# Side-chain swaps in a nanobody against toxin ParE1/3/4

Target, toxin ParE1/3/4 from Alphaproteobacteria: MKIRRLPQAIRDVDDIWLYIARHDPDAATRLVERLVSSVARLADYSESGPARPEIGAGARSVTVGNYLVLYRVERDSVDIVRVVHGAQDSLGLLP

Starting nanobody: QLQLVESGGGLVQPGGSLRLSCEASGFTDEIIRYGWYRQAPGKQRELVAFILSDNKIYYADSVKGRFTISRDNAKNTVYLQMNSLRPEDTAIYYCAKMGMSEDGDILIIIFYWGKGTPVTVSS

The predicted pose of the binder on its target:
Amino acid sequence: MKIRRLPQAIRDVDDIWLYIARHDPDAATRLVERLVSSVARLADYSESGPARPEIGAGARSVTVGNYLVLYRVERDSVDIVRVVHGAQDSLGLLP
Amino acid sequence: QLQLVESGGGLVQPGGSLRLSCEASGFTDEIIRYGWYRQAPGKQRELVAFILSDNKIYYADSVKGRFTISRDNAKNTVYLQMNSLRPEDTAIYYCAKMGMSEDGDILIIIFYWGKGTPVTVSS
Repeated sequence: MKIRRLPQAIRDVDDIWLYIARHDPDAATRLVERLVSSVARLADYSESGPARPEIGAGARSVTVGNYLVLYRVERDSVDIVRVVHGAQDSLGLLP
Repeated sequence: QLQLVESGGGLVQPGGSLRLSCEASGFTDEIIRYGWYRQAPGKQRELVAFILSDNKIYYADSVKGRFTISRDNAKNTVYLQMNSLRPEDTAIYYCAKMGMSEDGDILIIIFYWGKGTPVTVSS
């Protein structure tokens, strides 16, 4: 399957990187690398994350550190929809 | 070869101005996720200013109102205009870019640093 990163997920990663990189750019980069690696595995293991129907039809998630990656399995792709801090309310995040 | 080359550093009196340039070469993506860090002797490297996607701009509190980051996409160049310089602005200034590229379905993220350009603010 292909990995497709939606615009909101790209912006989420920028904001996460910036929040950490103000003081520790190496730690910020390592976190983003962990996020990318976890996302890359979804190409082969697309149903490995728990289903999250309360967020939206077909929604699933995977956790990386304190962050939650929200995604949907489409016919030909795994769409990365959002990347959020694990304590955030997820109900309003999907379009 | 992927390179970031800084220029424009030097010695300046307090209250003076400098304009730093960073030319990026070898990158094939849009010129975003660029910025400037600085490191004073004996201190940790700190983020000074950064351009993100959607043209969002970050400035450190210590430089807001005095420094302006900008870019020229046609020249693949990022600028830092530094006004009202103070002795505490003395540091090596580094251009930085978070490069993002796709290899098939895999997003590759690499953080690039320039060699640095020294800035000294003293009488």

The site lay on a helical surface with a charged patch (target R11, D14 and D15) beside a largely nonpolar stretch (target W17, L18, A21, P25, V32 and V36). The nanobody met it with all three CDR loops and several framework residues.

Every structure and change in binding below was computed, and none was measured. Residues belong to the binder unless marked as the target's, and numbering is sequential along each chain, not by an antibody scheme. Each step made one swap in the incumbent, the best design so far.

## 1. F50→L

F50, in CDR2, rested against target W17. In this model, F50→L appeared to leave the binder worse at binding the target. The variant could not be placed reliably, so it offered no contacts to explain the loss. The starting design stayed.

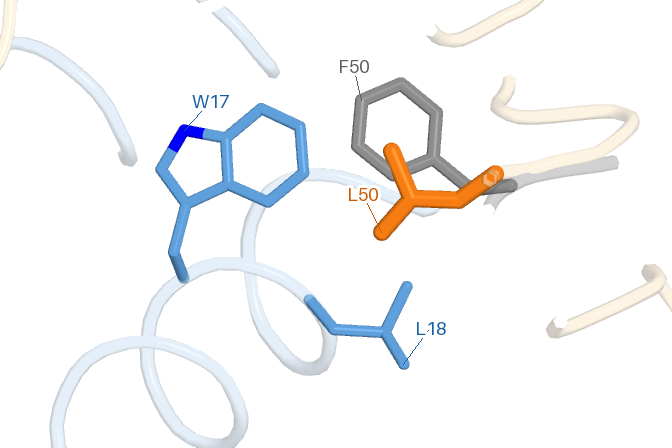
F50→L beside target W17 and L18, with the old side chain gray, the new one orange and target residues blue. In every panel, a dashed line is a polar contact in that particular model; the text follows the consensus of the predictions, so the two can differ.

## 2. L52→R

L52, in CDR2, lay against target D14 and L18. The modelled interaction of the L52→R variant lost strength against the incumbent. No dependable pose emerged. Arginine may have been too long for this spot, despite the acidic residue nearby.

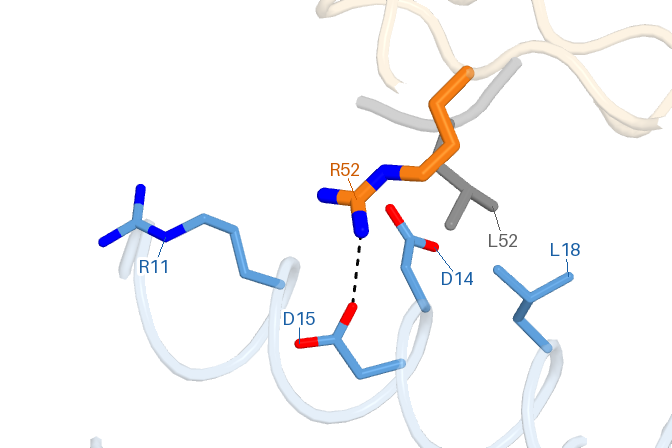
L52→R with target R11, D14, D15 and L18.

## 3. L107→E

L107, in CDR3, touched target R5 and V36. After L107→E, the complex was predicted to form about as readily, and the swap was not kept. Glutamate made a salt bridge with target R5, which may have offset the lost nonpolar packing.

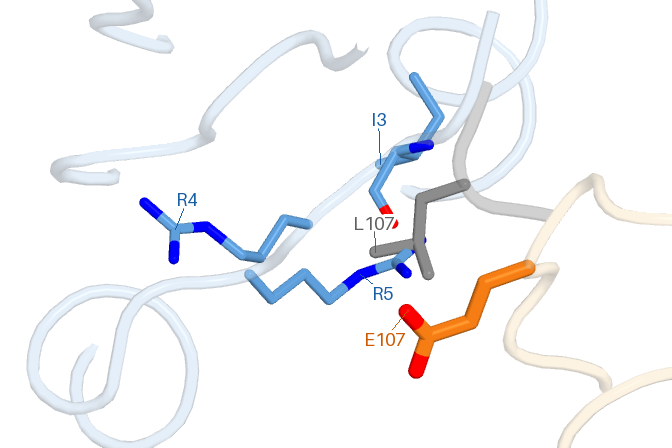
L107→E near target I3, R4 and R5, with the old binder laid onto the new pose.

## 4. R33→A

R33, in CDR1, formed a salt bridge with target D14. Predicted affinity for the R33→A variant went down. Its placement on the target was uncertain, but alanine cannot pair with a carboxylate, so the missing bridge was a plausible cause.

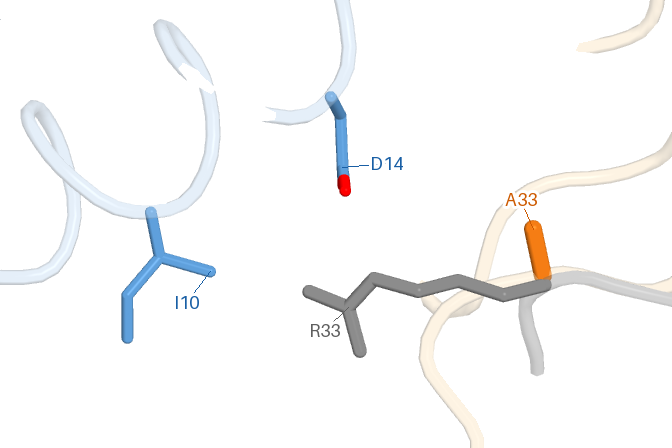
R33→A near target I10 and D14, with the variant laid onto the earlier design's pose.

## 5. D54→F

D54, in CDR2, lay against target R11 and formed a salt bridge with it. D54→F gave a large predicted affinity gain, and the variant became the incumbent.

Phenylalanine gave up the charge pair but covered target P7, I10 and R11. Elsewhere, M98 gained contact with target T29, and F111 with target P25. Burying proline, isoleucine and the aliphatic stem of arginine under a ring was probably worth more than a salt bridge competing with water.

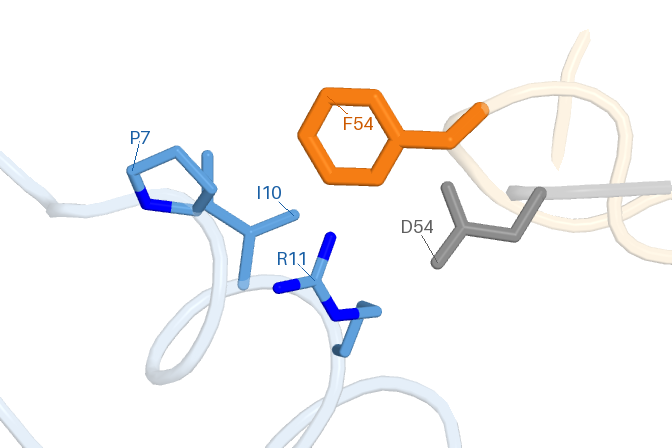
D54→F with target P7, I10 and R11.

## 6. L107→F

In the new incumbent, L107 touched target V36. In this model, L107→F appeared to leave binding no better or worse, so leucine stayed. The ring reached target A40 as well as V36. Taken with the glutamate result, this suggested a tolerant position at the edge of the interface.

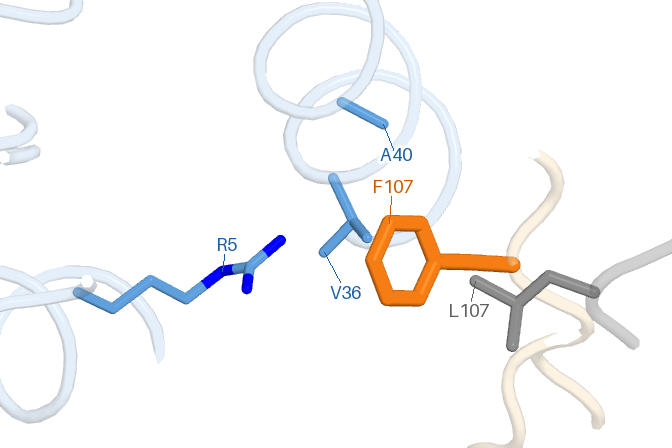
L107→F with target R5, V36 and A40.

## 7. L52→F

L52 now sat against target D14 and W17. The predicted interaction of the L52→F variant was far weaker than the incumbent's. Phenylalanine kept those neighbors and added target L18, while M98 lost contact with target T29. The larger side chain may have disturbed the fit elsewhere even as it touched more locally.

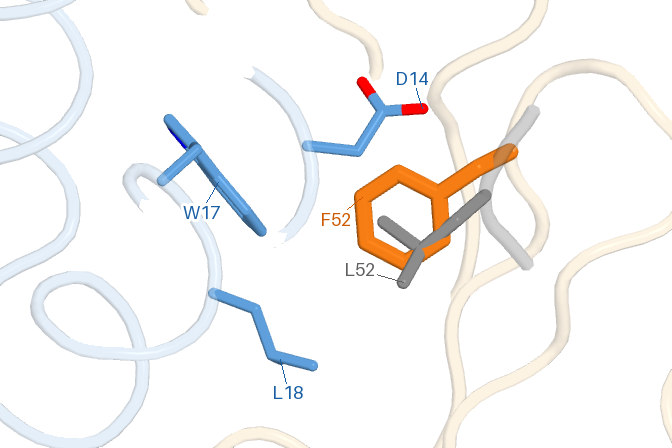
L52→F with target D14, W17 and L18.

## 8. F111→S

F111, in CDR3, nestled against target W17, P25 and T29. With F111→S, the complex was expected to form less readily.

Serine only grazed target T29 and E33. Y37 lost its hydrogen bond to the backbone of target A21, and W113 came away from target P25. New contacts, from L47 to target W17 and A21 and from M100 to target R5, apparently could not make up for the missing hydrophobic bulk.

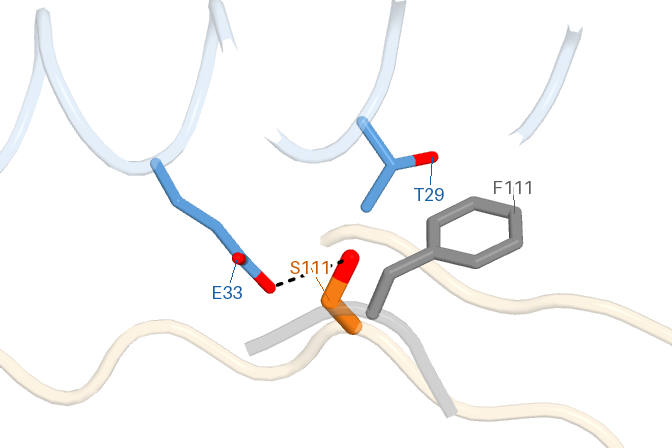
F111→S near target T29 and E33, with the old binder laid onto the new pose.

## 9. I110→Q

I110, in CDR3, made only glancing contact with target T29. Predicted affinity for the I110→Q variant stayed about the same, and the incumbent stood. Glutamine brushed the same residue, so the position probably contributed little either way.

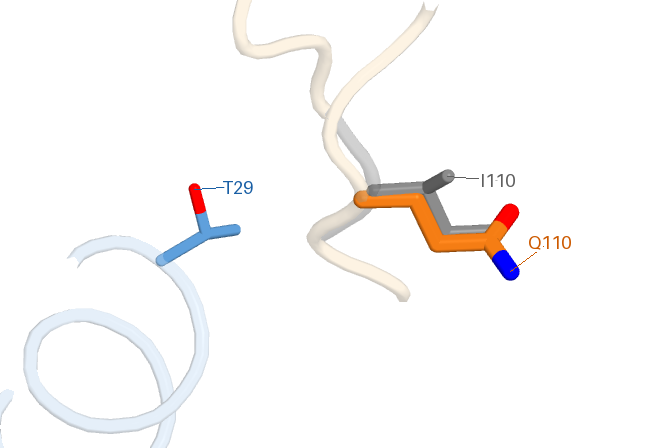
I110→Q beside target T29.

## 10. F111→I

F111 still contacted target W17, P25 and T29. F111→I came out roughly level in predicted affinity and was not adopted. Isoleucine lightly touched those residues and target D26. Set beside serine, this suggested that a sizeable nonpolar side chain mattered more than an aromatic ring.

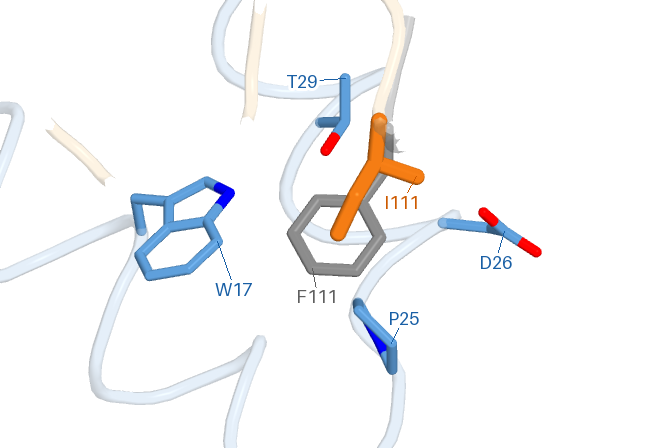
F111→I with target W17, P25, D26 and T29.

## 11. Y58→Q

Y58, in CDR2, leaned on target L18 and R22. In this model, Y58→Q appeared to leave binding much as it was, and tyrosine stayed. Glutamine held on to target L18, while both it and L47 lost target R22, hinting that this packing was dispensable.

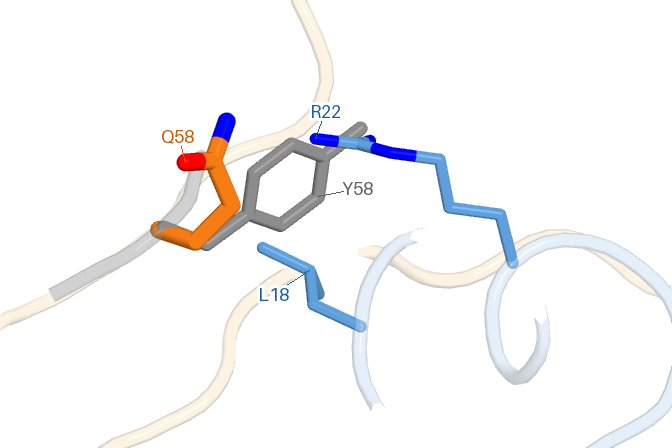
Y58→Q with target L18 and R22.

## 12. F50→L

This swap recurred in the design carrying F54, where F50 still met target W17. The variant's modelled interaction lost a great deal of strength against the incumbent. Again there was no trustworthy pose to inspect. Leucine may have been a poor substitute for a broad aromatic surface against tryptophan.

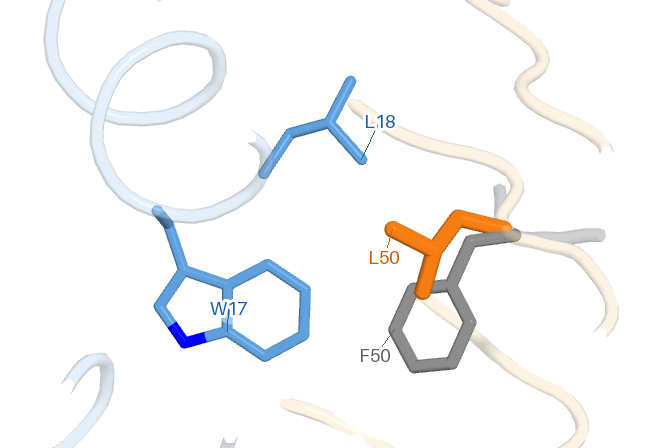
F50→L with target W17 and L18.

## 13. K56→R

K56, in CDR2, formed a salt bridge with target D15. After K56→R, the complex was predicted to form more readily, and this variant became the incumbent.

Arginine kept the bridge and also lay against target R11. R33 gained contact with target W17, and L47 with target L18 and A21. The longer side chain, with its flat guanidinium group, probably added packing while preserving the charge pair.

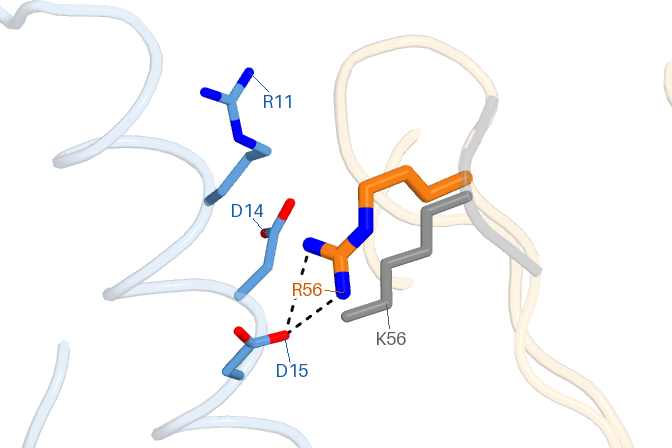
K56→R with target R11, D14 and D15.

## 14. R33→A

R33 now touched target W17 besides bridging to target D14. Predicted affinity for the R33→A variant went down sharply.

Alanine made no lasting contact. L47 and M98 picked up target W17, but M98 lost target V32 and I109 lost target T29. Arginine seemed to supply both charge and reach, which these rearrangements did not replace.

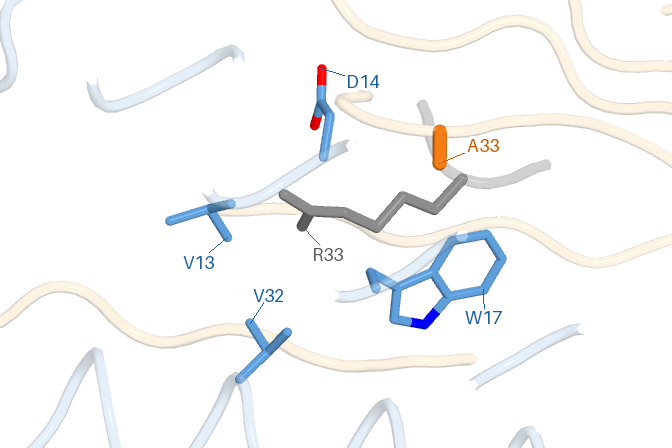
R33→A with target V13, D14, W17 and V32.

## 15. M100→L

M100, in CDR3, had no consistent contact with the target. M100→L gave a predicted affinity loss.

Leucine skimmed target V36, and the binder shifted. M98 gained target W17, but R33 lost it, L47 lost target L18, and Y37 lost its hydrogen bond to target A21. The branched side chain may have altered how the loop seated the binder.

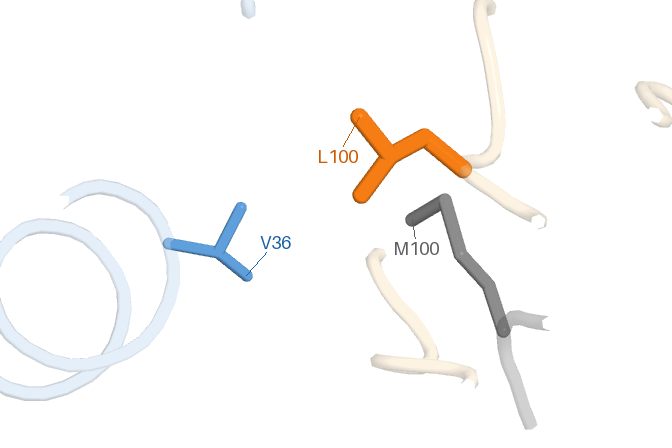
M100→L near target V36, with the old binder laid onto the new pose.

## 16. I57→L

I57, in CDR2, had no stable partner on the target. In this model, I57→L appeared to leave binding no better or worse, and it was not kept. Leucine found no partner either. I109 lost contact with target T29 and V32 at no evident cost.

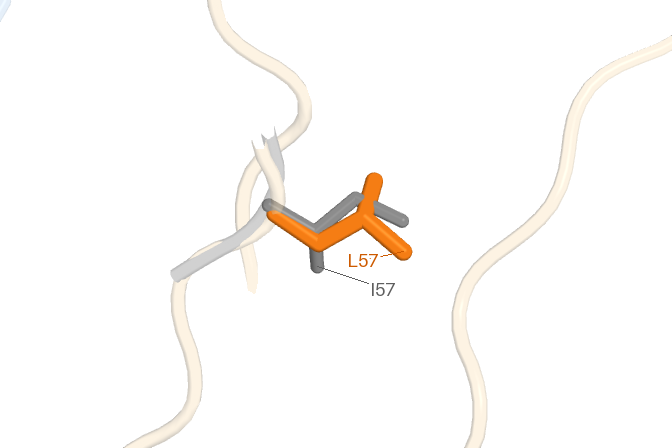
I57→L, with no target residue close enough to be drawn.

## 17. I32→L

I32, in CDR1, made no persistent contact with the target. The computed interaction of the I32→L variant lost strength against the incumbent. Leucine made none either, so direct contacts did not explain the result. R33 lost target W17 and L47 lost target L18, possibly through a change in loop shape.

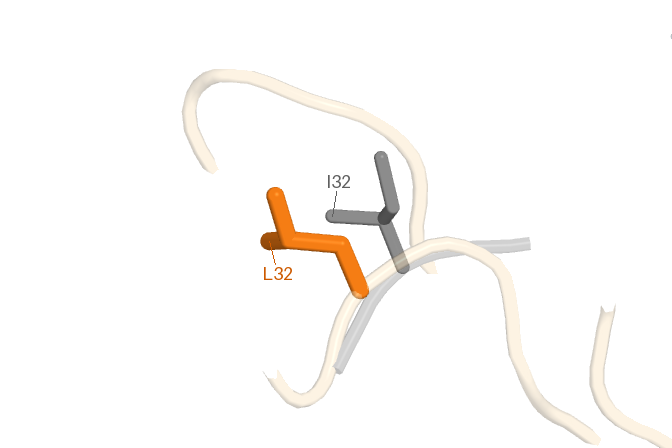
I32→L, with no target residue within drawing range.

## 18. L52→W

L52 remained against target D14 and W17. With L52→W, the complex was predicted to form far less readily.

Tryptophan added target L18 to those contacts, and M98 reached target W17. However, R33 lost target W17, and L47 lost target L18 and A21. Arginine, phenylalanine and tryptophan are all larger than leucine, so limited room was the simplest reading of this position.

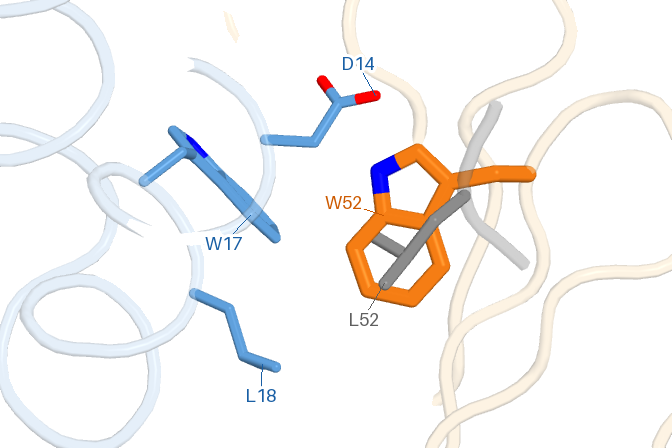
L52→W with target D14, W17 and L18.

## The final design

The best design was the incumbent from step 13, carrying D54→F and K56→R. It was predicted to bind far better than the start, and its interface was modelled with confidence.

Final nanobody: QLQLVESGGGLVQPGGSLRLSCEASGFTDEIIRYGWYRQAPGKQRELVAFILSFNRIYYADSVKGRFTISRDNAKNTVYLQMNSLRPEDTAIYYCAKMGMSEDGDILIIIFYWGKGTPVTVSS

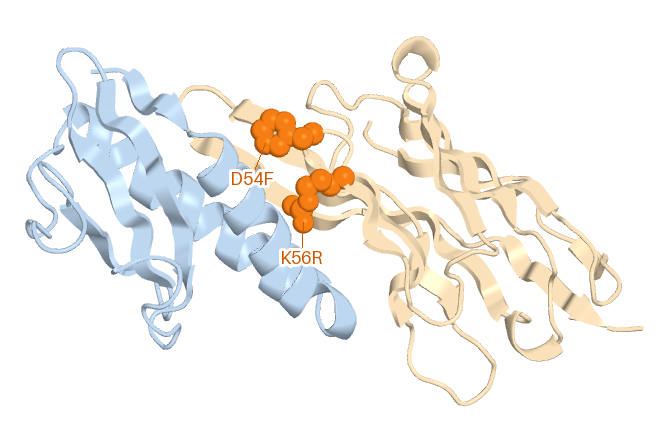
The whole final complex, with the target pale blue, the binder pale orange and the changed side chains, F54 and R56, as orange spheres.

## What this target wants from a binder

Around the charged patch, the predictions favored phenylalanine over aspartate at binder position 54, covering target P7, I10 and R11. They favored arginine at 33 and 56, paired with target D14 and D15 respectively and packed against neighboring side chains. Around target W17, they favored an aromatic ring at 50, leucine at 52 and a substantial hydrophobic residue at 111. Y37, L47, S53, M98, I109 and W113 also lined the modelled interface but were never swapped.

The predictions argued against enlarging position 52, trimming 33 or 50, or making 111 small and polar. They also disfavored leucine at 32 and 100, although the original residues had no regular contact with the target. Positions 57, 58, 107 and 110 tolerated the swaps tried, without predicted gain.